Scientist: The target is flagellar operon protein TIGR03826 from Selenomonas: MNGNLKNCPSCGKLFIAQPKQRLCMDCFEKQREEEERIIRYVNAHPEVTTLDEIAAGTGAEPKEILRMIHDSRLLQADREIRYPCESCGTLISRGRYCAGCMRDFKAGADRIG

The starting antibody Fv, numbered sequentially along its heavy (H:) and light (L:) chains, is: VH: DVQLQESGPSLVKPSQTLSLTCSVTGDSITNNLWSWIRKFPGNRLEYMGYVNALGRTNYNPSLKSRISITRDTSKNQYYLDLNSVTTEDTATYYCANTLNGYWGQGTLVTVSA VL: DIVLTQSPATLSVTPGNSVSLSCRASQSITGFLHWYQQKSHESPRLLIKYTSTLMSGIPSRFSGSGSGTDFTLSINSVETEDFGMYFCQQSYVNNRTFGGGTKLEIK

In silico complex, binder last:
Amino acid sequence: MNGNLKNCPSCGKLFIAQPKQRLCMDCFEKQREEEERIIRYVNAHPEVTTLDEIAAGTGAEPKEILRMIHDSRLLQADREIRYPCESCGTLISRGRYCAGCMRDFKAGADRIG
Amino acid sequence: DVQLQESGPSLVKPSQTLSLTCSVTGDSITNNLWSWIRKFPGNRLEYMGYVNALGRTNYNPSLKSRISITRDTSKNQYYLDLNSVTTEDTATYYCANTLNGYWGQGTLVTVSA
Amino acid sequence: DIVLTQSPATLSVTPGNSVSLSCRASQSITGFLHWYQQKSHESPRLLIKYTSTLMSGIPSRFSGSGSGTDFTLSINSVETEDFGMYFCQQSYVNNRTFGGGTKLEIK
Repeated sequence: MNGNLKNCPSCGKLFIAQPKQRLCMDCFEKQREEEERIIRYVNAHPEVTTLDEIAAGTGAEPKEILRMIHDSRLLQADREIRYPCESCGTLISRGRYCAGCMRDFKAGADRIG
Repeated sequence: DVQLQESGPSLVKPSQTLSLTCSVTGDSITNNLWSWIRKFPGNRLEYMGYVNALGRTNYNPSLKSRISITRDTSKNQYYLDLNSVTTEDTATYYCANTLNGYWGQGTLVTVSA
Repeated sequence: DIVLTQSPATLSVTPGNSVSLSCRASQSITGFLHWYQQKSHESPRLLIKYTSTLMSGIPSRFSGSGSGTDFTLSINSVETEDFGMYFCQQSYVNNRTFGGGTKLEIK
């Protein structure tokens, strides 16, 4: 035996997962191909600067583009792709929260605790 | 200024195909996402689907067997076809670019014998 | 599907008072939540994009907050032109969805 036996969240098929493996191999390869397609689009379109524009141009799921950004799989030298702060929606280019929201979280945590 | 205008029949018989046109001025339909949304009696909104900048579509799964969204870039128009309609498809139909807040006036389509 | 549940279904308010409208998502949508106003015989009007970004031309008495699954539209000092339907809408996934709406009416 075996890594962990899991159902693939994408296709539902059973597979033996390696450490940190989320998808079965077939779905993983499809995801990598889709990511490469999205990266090629972004490289070919320097005028595109936001997650919404990438979604509109590629048809990719916004949540998957966001995941690529957070997993550093959509890194471009000298490019800042903008996407919404998870708390307030202000467009940001790194992290999950804008600087203002990070300050508010710290201020709230200090009062509580 | 971007403007959208729906056109098509106001009355459709059950089992027929509802066909609508959205005419867009002020932007090319080869940019952004172009959507169809409907409002039922009782004020419930339903996102039906869209066509993206590359001409790829995404459909609400509840409509996927009956809906088709197409476009004609030379006329700067995109279209809704909804097959096999019933009285439950009676609604006001809007074309929209929702991310930028541009909507047509809406057109009421009644499905009645 | 990502289900957006708006509450209350109807909210009665005297002009001048402040109100808050709730939208809950069935799963996290991070900040991909938008608010629309729709008055009788009009098209929907985008008020707030991405949780809290007020659209140009929308009065500053409107504000949005929340994150993840719980979102709020606040109207400070309701005016008579504010009565109508309010909808939330998510754009986290391609299968976009609307909430069921809240009717804001004069008390």

Colleague: However plausible they seem, all structures and binding effects here are predictions, not measurements.

Scientist: Tell me whether H:A53W/H:R56D, in CDR-H2, affects binding.

Colleague: It seems to: predicted binding weakens sharply. Originally, H:Ala53 and H:Arg56 hydrogen-bond to the target backbone at Ala56 and Thr58, respectively. Aspartate might relieve repulsion between H:Arg56 and the target's Arg37, but the variant has no reliable pose, so the cause stays unclear.

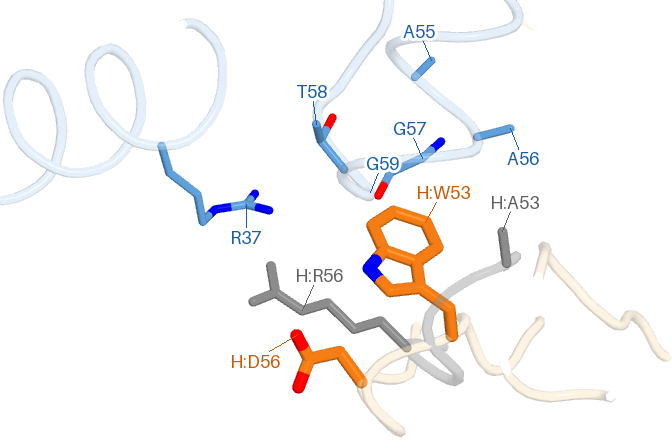
H:A53W/H:R56D near Arg37, Ala56 and Thr58, with old side chains gray, new ones orange and target residues blue. Throughout, dashed lines are the polar contacts of just the one model drawn; only those that persist from model to model count as bonds in the text.

Scientist: Is H:L54E an upgrade or a downgrade?

Colleague: A predicted upgrade, so it carries forward. Glutamate rests against the target's Gly57 as leucine did, and its charge may suit nearby Arg37. H:Tyr50 and H:Asn52 gain backbone hydrogen bonds to Gly59 and Gly57, respectively. The target's Asp52 loses contact with H:Leu99 but forms a salt bridge with L:Lys49.

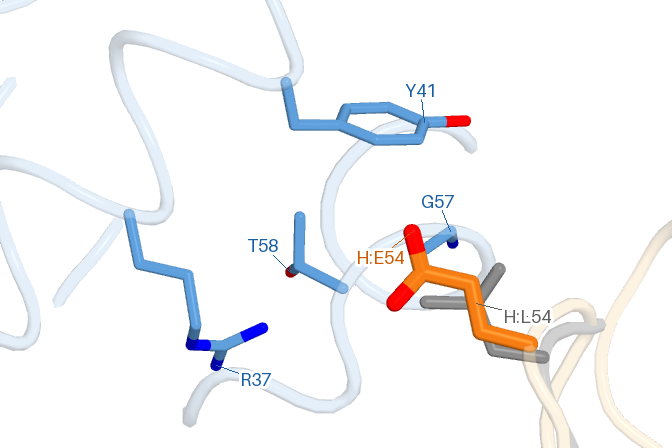
H:L54E beside the target's Arg37 and Gly57.

Scientist: Would you expect H:E54L/L:T30G to destabilise the complex?

Colleague: Yes, probably severely. With leucine back, the new bonds to Gly57 and Gly59 disappear, while glycine in CDR-L1 gives up most of threonine's contact with the target's Glu86. Both changes may contribute.

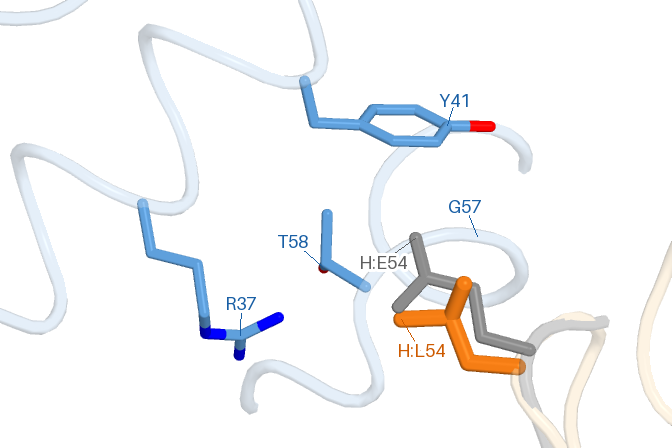
H:E54L near the target's Arg37 and Gly57.

Scientist: Does H:A53Y alone affect binding?

Colleague: Apparently: modelled binding weakens. The ring lies against the target's Tyr41 and Gly57, but alanine's backbone hydrogen bond to Ala56 is lost. A small residue probably lets this loop approach more closely.

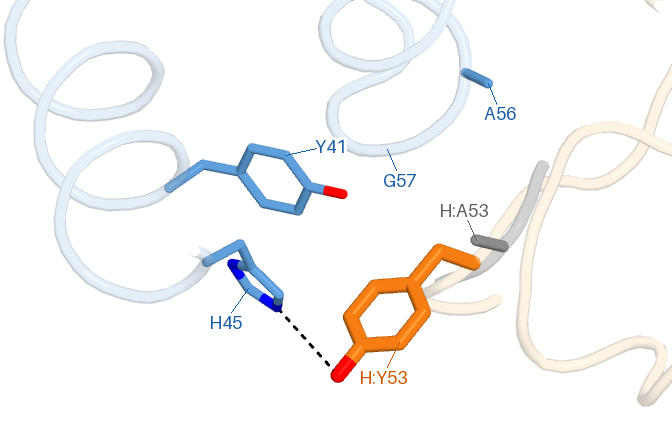
H:A53Y near the target's Tyr41, Ala56 and Gly57.

Scientist: Upgrade or downgrade for H:Y50V/L:F32G?

Colleague: A large predicted downgrade, without a trustworthy pose. Valine cannot make tyrosine's hydrogen bond to Gly59, and glycine removes the ring that covers the target's Leu51 and Leu66. Exposing that hydrophobic patch could be costly, though this step doesn't isolate it.

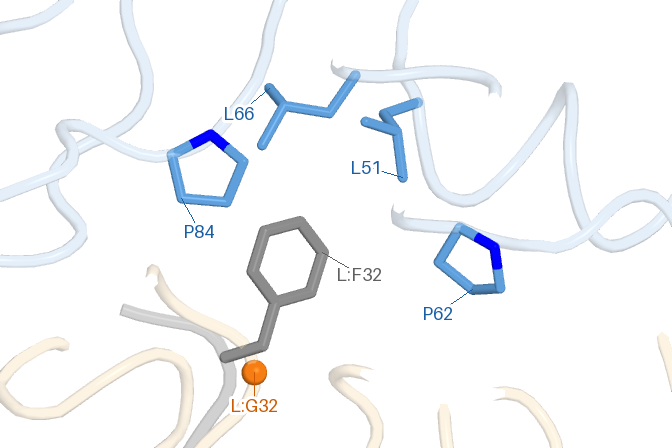
L:F32G laid onto the earlier design's pose, near the target's Leu51, Pro62, Leu66 and Pro84.

Scientist: Would H:N52A/H:E54A destabilise the complex?

Colleague: No, stability likely stays about the same. Asparagine's hydrogen bonds to the target's Ala56 and Gly57 go, but H:Ala54 bonds to Gly57 backbone to backbone, and H:Arg56 gains a salt bridge with Glu34. These may compensate. The best design so far stands.

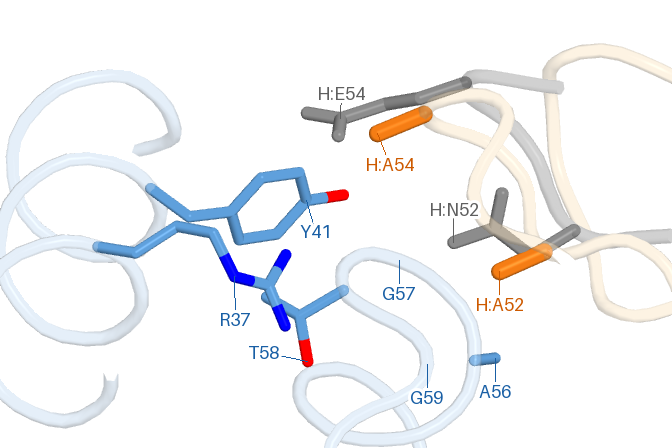
H:N52A/H:E54A along the target's Ala56, Gly57 and Gly59.

Scientist: Tell me whether L:T53Q, in CDR-L2, affects binding.

Colleague: It doesn't appear to in the predictions. The longer glutamine settles against the target's Gly89, which threonine only grazes, but that isn't enough to keep it.

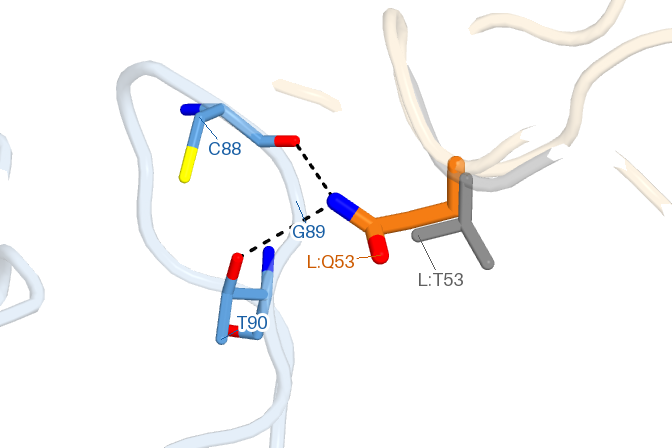
L:T53Q beside the target's Cys88, Gly89 and Thr90.

Scientist: Is the pair H:Y50F/L:T53Q an upgrade or a downgrade?

Colleague: A predicted upgrade, and both stay. Phenylalanine loses tyrosine's bond to Gly59 and makes no consistent contact here. Glutamine now hydrogen-bonds to Gly89's backbone, and L:Asn94 gains a bond to the target's Glu61. Since glutamine alone makes little difference, H:Y50F seems to matter, by itself or in combination.

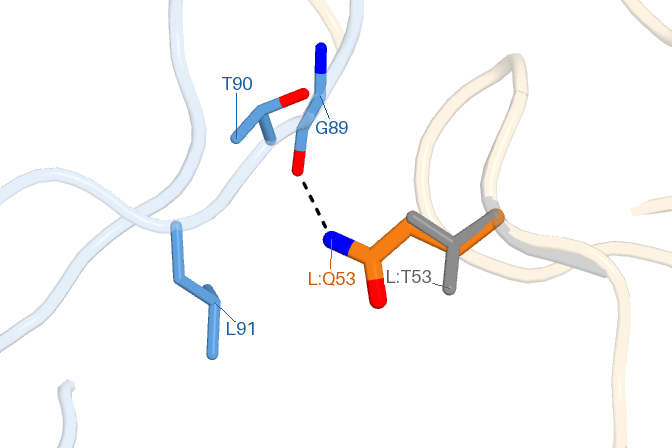
L:T53Q near the target's Gly89, Thr90 and Leu91.

Scientist: Would you expect H:N52F/H:E54W to destabilise the complex?

Colleague: Yes, likely by a lot. The rings still touch the target's Gly59 and Gly57, but asparagine's backbone bonds vanish, as does a salt bridge that H:Glu54 by now makes with Arg37. Alanines are tolerated at these positions earlier, so bulk is the likelier problem.

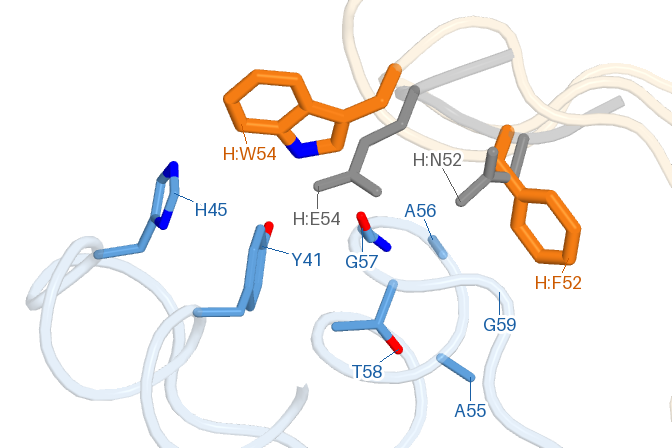
H:N52F/H:E54W near the target's Ala56, Gly57 and Gly59.

Scientist: Does L:G31D/L:Y92W affect binding?

Colleague: It seems to: predicted binding falls steeply, and no dependable pose emerges. Glycine skims the target's Cys85 and Glu86, where aspartate might meet charge repulsion. In CDR-L3, tryptophan might disturb tyrosine's packing and backbone bond with the target's Lys63. Neither explanation is isolated.

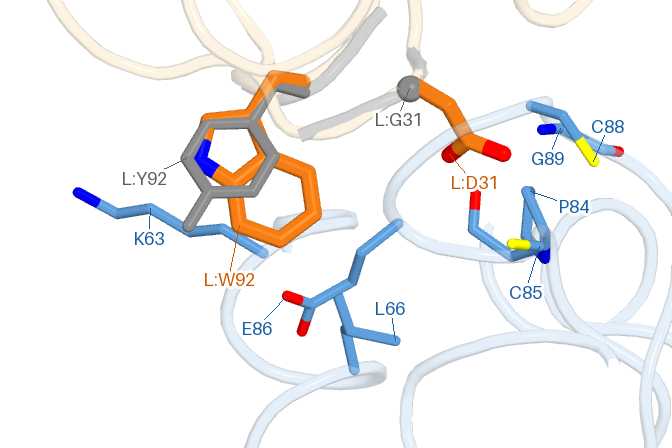
L:G31D/L:Y92W laid onto the earlier design's pose, near the target's Lys63, Cys85 and Glu86.

Scientist: Is L:S52N an upgrade or a downgrade?

Colleague: Neither; a sideways move in the predictions, and not kept. Serine's hydrogen bond to the target's Cys88 backbone gives way to asparagine's bond with Thr90, apparently an even trade.

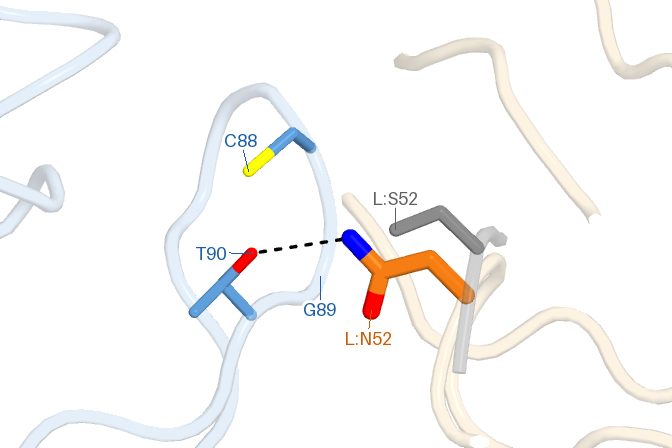
L:S52N beside the target's Cys88 and Thr90.

Scientist: Would L:T51P destabilise the complex?

Colleague: No, computed stability hardly moves. Proline fits more snugly against the target's Cys88, and neighbouring binder residues gain bonds to Cys88 and Thr90. However, L:Gln53 loses its Gly89 bond and L:Tyr50 its packing against Asp52. Threonine stays.

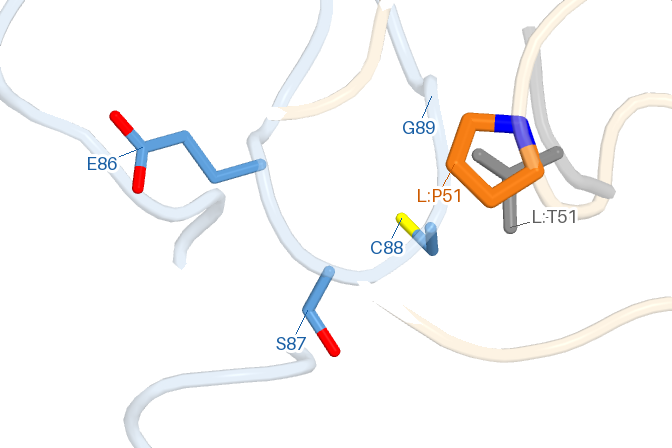
L:T51P near the target's Ser87 and Cys88.

Scientist: Tell me whether H:L33M/L:G31S affects binding.

Colleague: It seems to: predicted binding improves, and both carry forward. In CDR-H1, methionine keeps leucine's contact with the target's Ala56. Serine, unlike glycine, hydrogen-bonds to the backbone at Cys85 and Glu86, while L:Gln53 shifts its bond from Gly89 to Cys88. A small hydroxyl looks well suited to this loop, though methionine may share the credit.

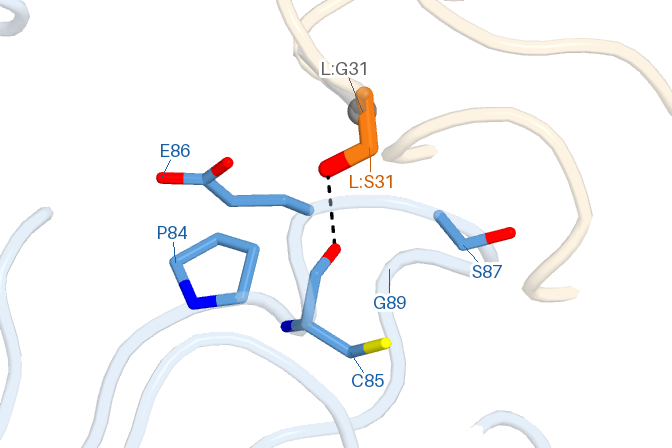
L:G31S beside the target's Cys85 and Glu86.

Scientist: Upgrade or downgrade for L:Q53L/L:V93T?

Colleague: Neither, by prediction, so neither stays. Leucine retains contact with the target's Gly89 but drops glutamine's Cys88 bond and Thr90 contact, suggesting those are dispensable. Threonine, shaped much like valine, still leans on Lys63.

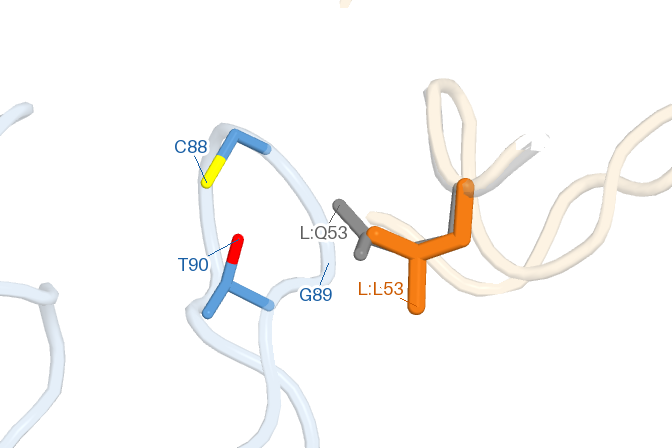
L:Q53L near the target's Cys88, Gly89 and Thr90.

Scientist: Would you expect L:S52T/L:Y92E to destabilise the complex?

Colleague: Yes, it likely does. Threonine preserves serine's Cys88 bond, and glutamate keeps tyrosine's backbone bond and contact with the target's Lys63, without forming a salt bridge. L:Gln53 loses touch with Thr90, but the contacts don't really explain the decline.

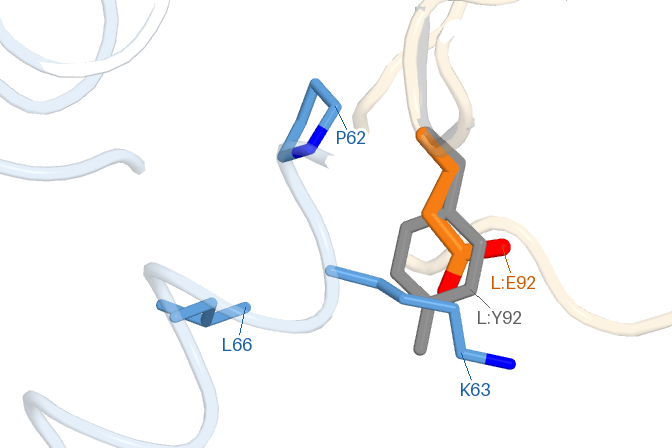
L:Y92E near the target's Pro62, Lys63 and Leu66.

Scientist: Does L:S31K/L:S91R affect binding?

Colleague: It seems to: modelled binding weakens greatly. Lysine trades serine's bonds to the target's Cys85 and Glu86 for one to Ser87's backbone, and L:Thr30 and L:Gln53 lose contacts with that loop. Arginine, like the serine it replaces, only brushes Pro62. Either long side chain may crowd the interface.

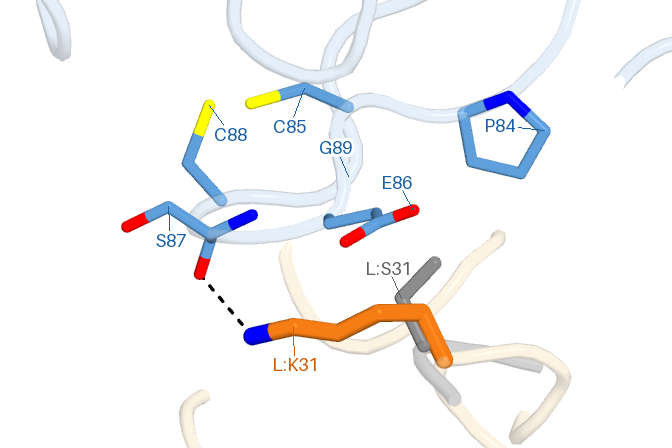
L:S31K near the target's Cys85, Glu86 and Ser87.

Scientist: Which design is best overall?

Colleague: The one carrying H:L33M/H:Y50F/H:L54E/L:G31S/L:T53Q, predicted to bind far better than the start, with a confidently modelled interface: VH: DVQLQESGPSLVKPSQTLSLTCSVTGDSITNNMWSWIRKFPGNRLEYMGFVNAEGRTNYNPSLKSRISITRDTSKNQYYLDLNSVTTEDTATYYCANTLNGYWGQGTLVTVSA VL: DIVLTQSPATLSVTPGNSVSLSCRASQSITSFLHWYQQKSHESPRLLIKYTSQLMSGIPSRFSGSGSGTDFTLSINSVETEDFGMYFCQQSYVNNRTFGGGTKLEIK

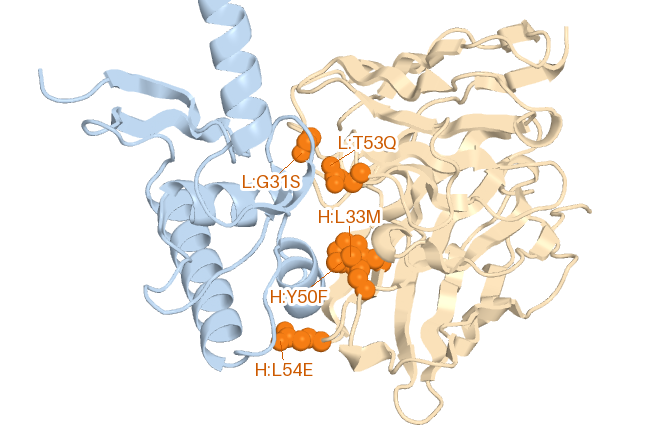
The final complex, with the target pale blue, the binder pale orange and side chains that differ from the start as orange spheres.

Scientist: So what does this target want from a binder?

Colleague: The predictions favor close contact with its exposed backbone. Along the target's Ala56 to Gly59, that means small H:Ala53 and hydrogen bonds from H:Asn52 and H:Arg56. Glutamate beats leucine at H:54, although its salt bridge isn't consistently present and alanines at H:52 and H:54 together do about as well. Phenylalanine suits H:50, at least alongside L:Gln53.

Along the target's Cys85 to Thr90, the predictions favor compact polar residues such as L:Thr30, L:Ser31 and L:Ser52, with more freedom at L:51 and L:53. Between those stretches, aromatic L:Phe32 covers the hydrophobic patch around Leu51 and Leu66, L:Lys49 and L:Tyr50 engage Asp52, L:Tyr92 lies against Lys63, and L:Asn94 bonds to Glu61.

They disfavor large rings at H:52 to H:54. Charge at L:31, a long basic residue at L:91, glycine at L:30 or L:32, and replacing L:Tyr92 also look risky, although that evidence comes only from paired changes.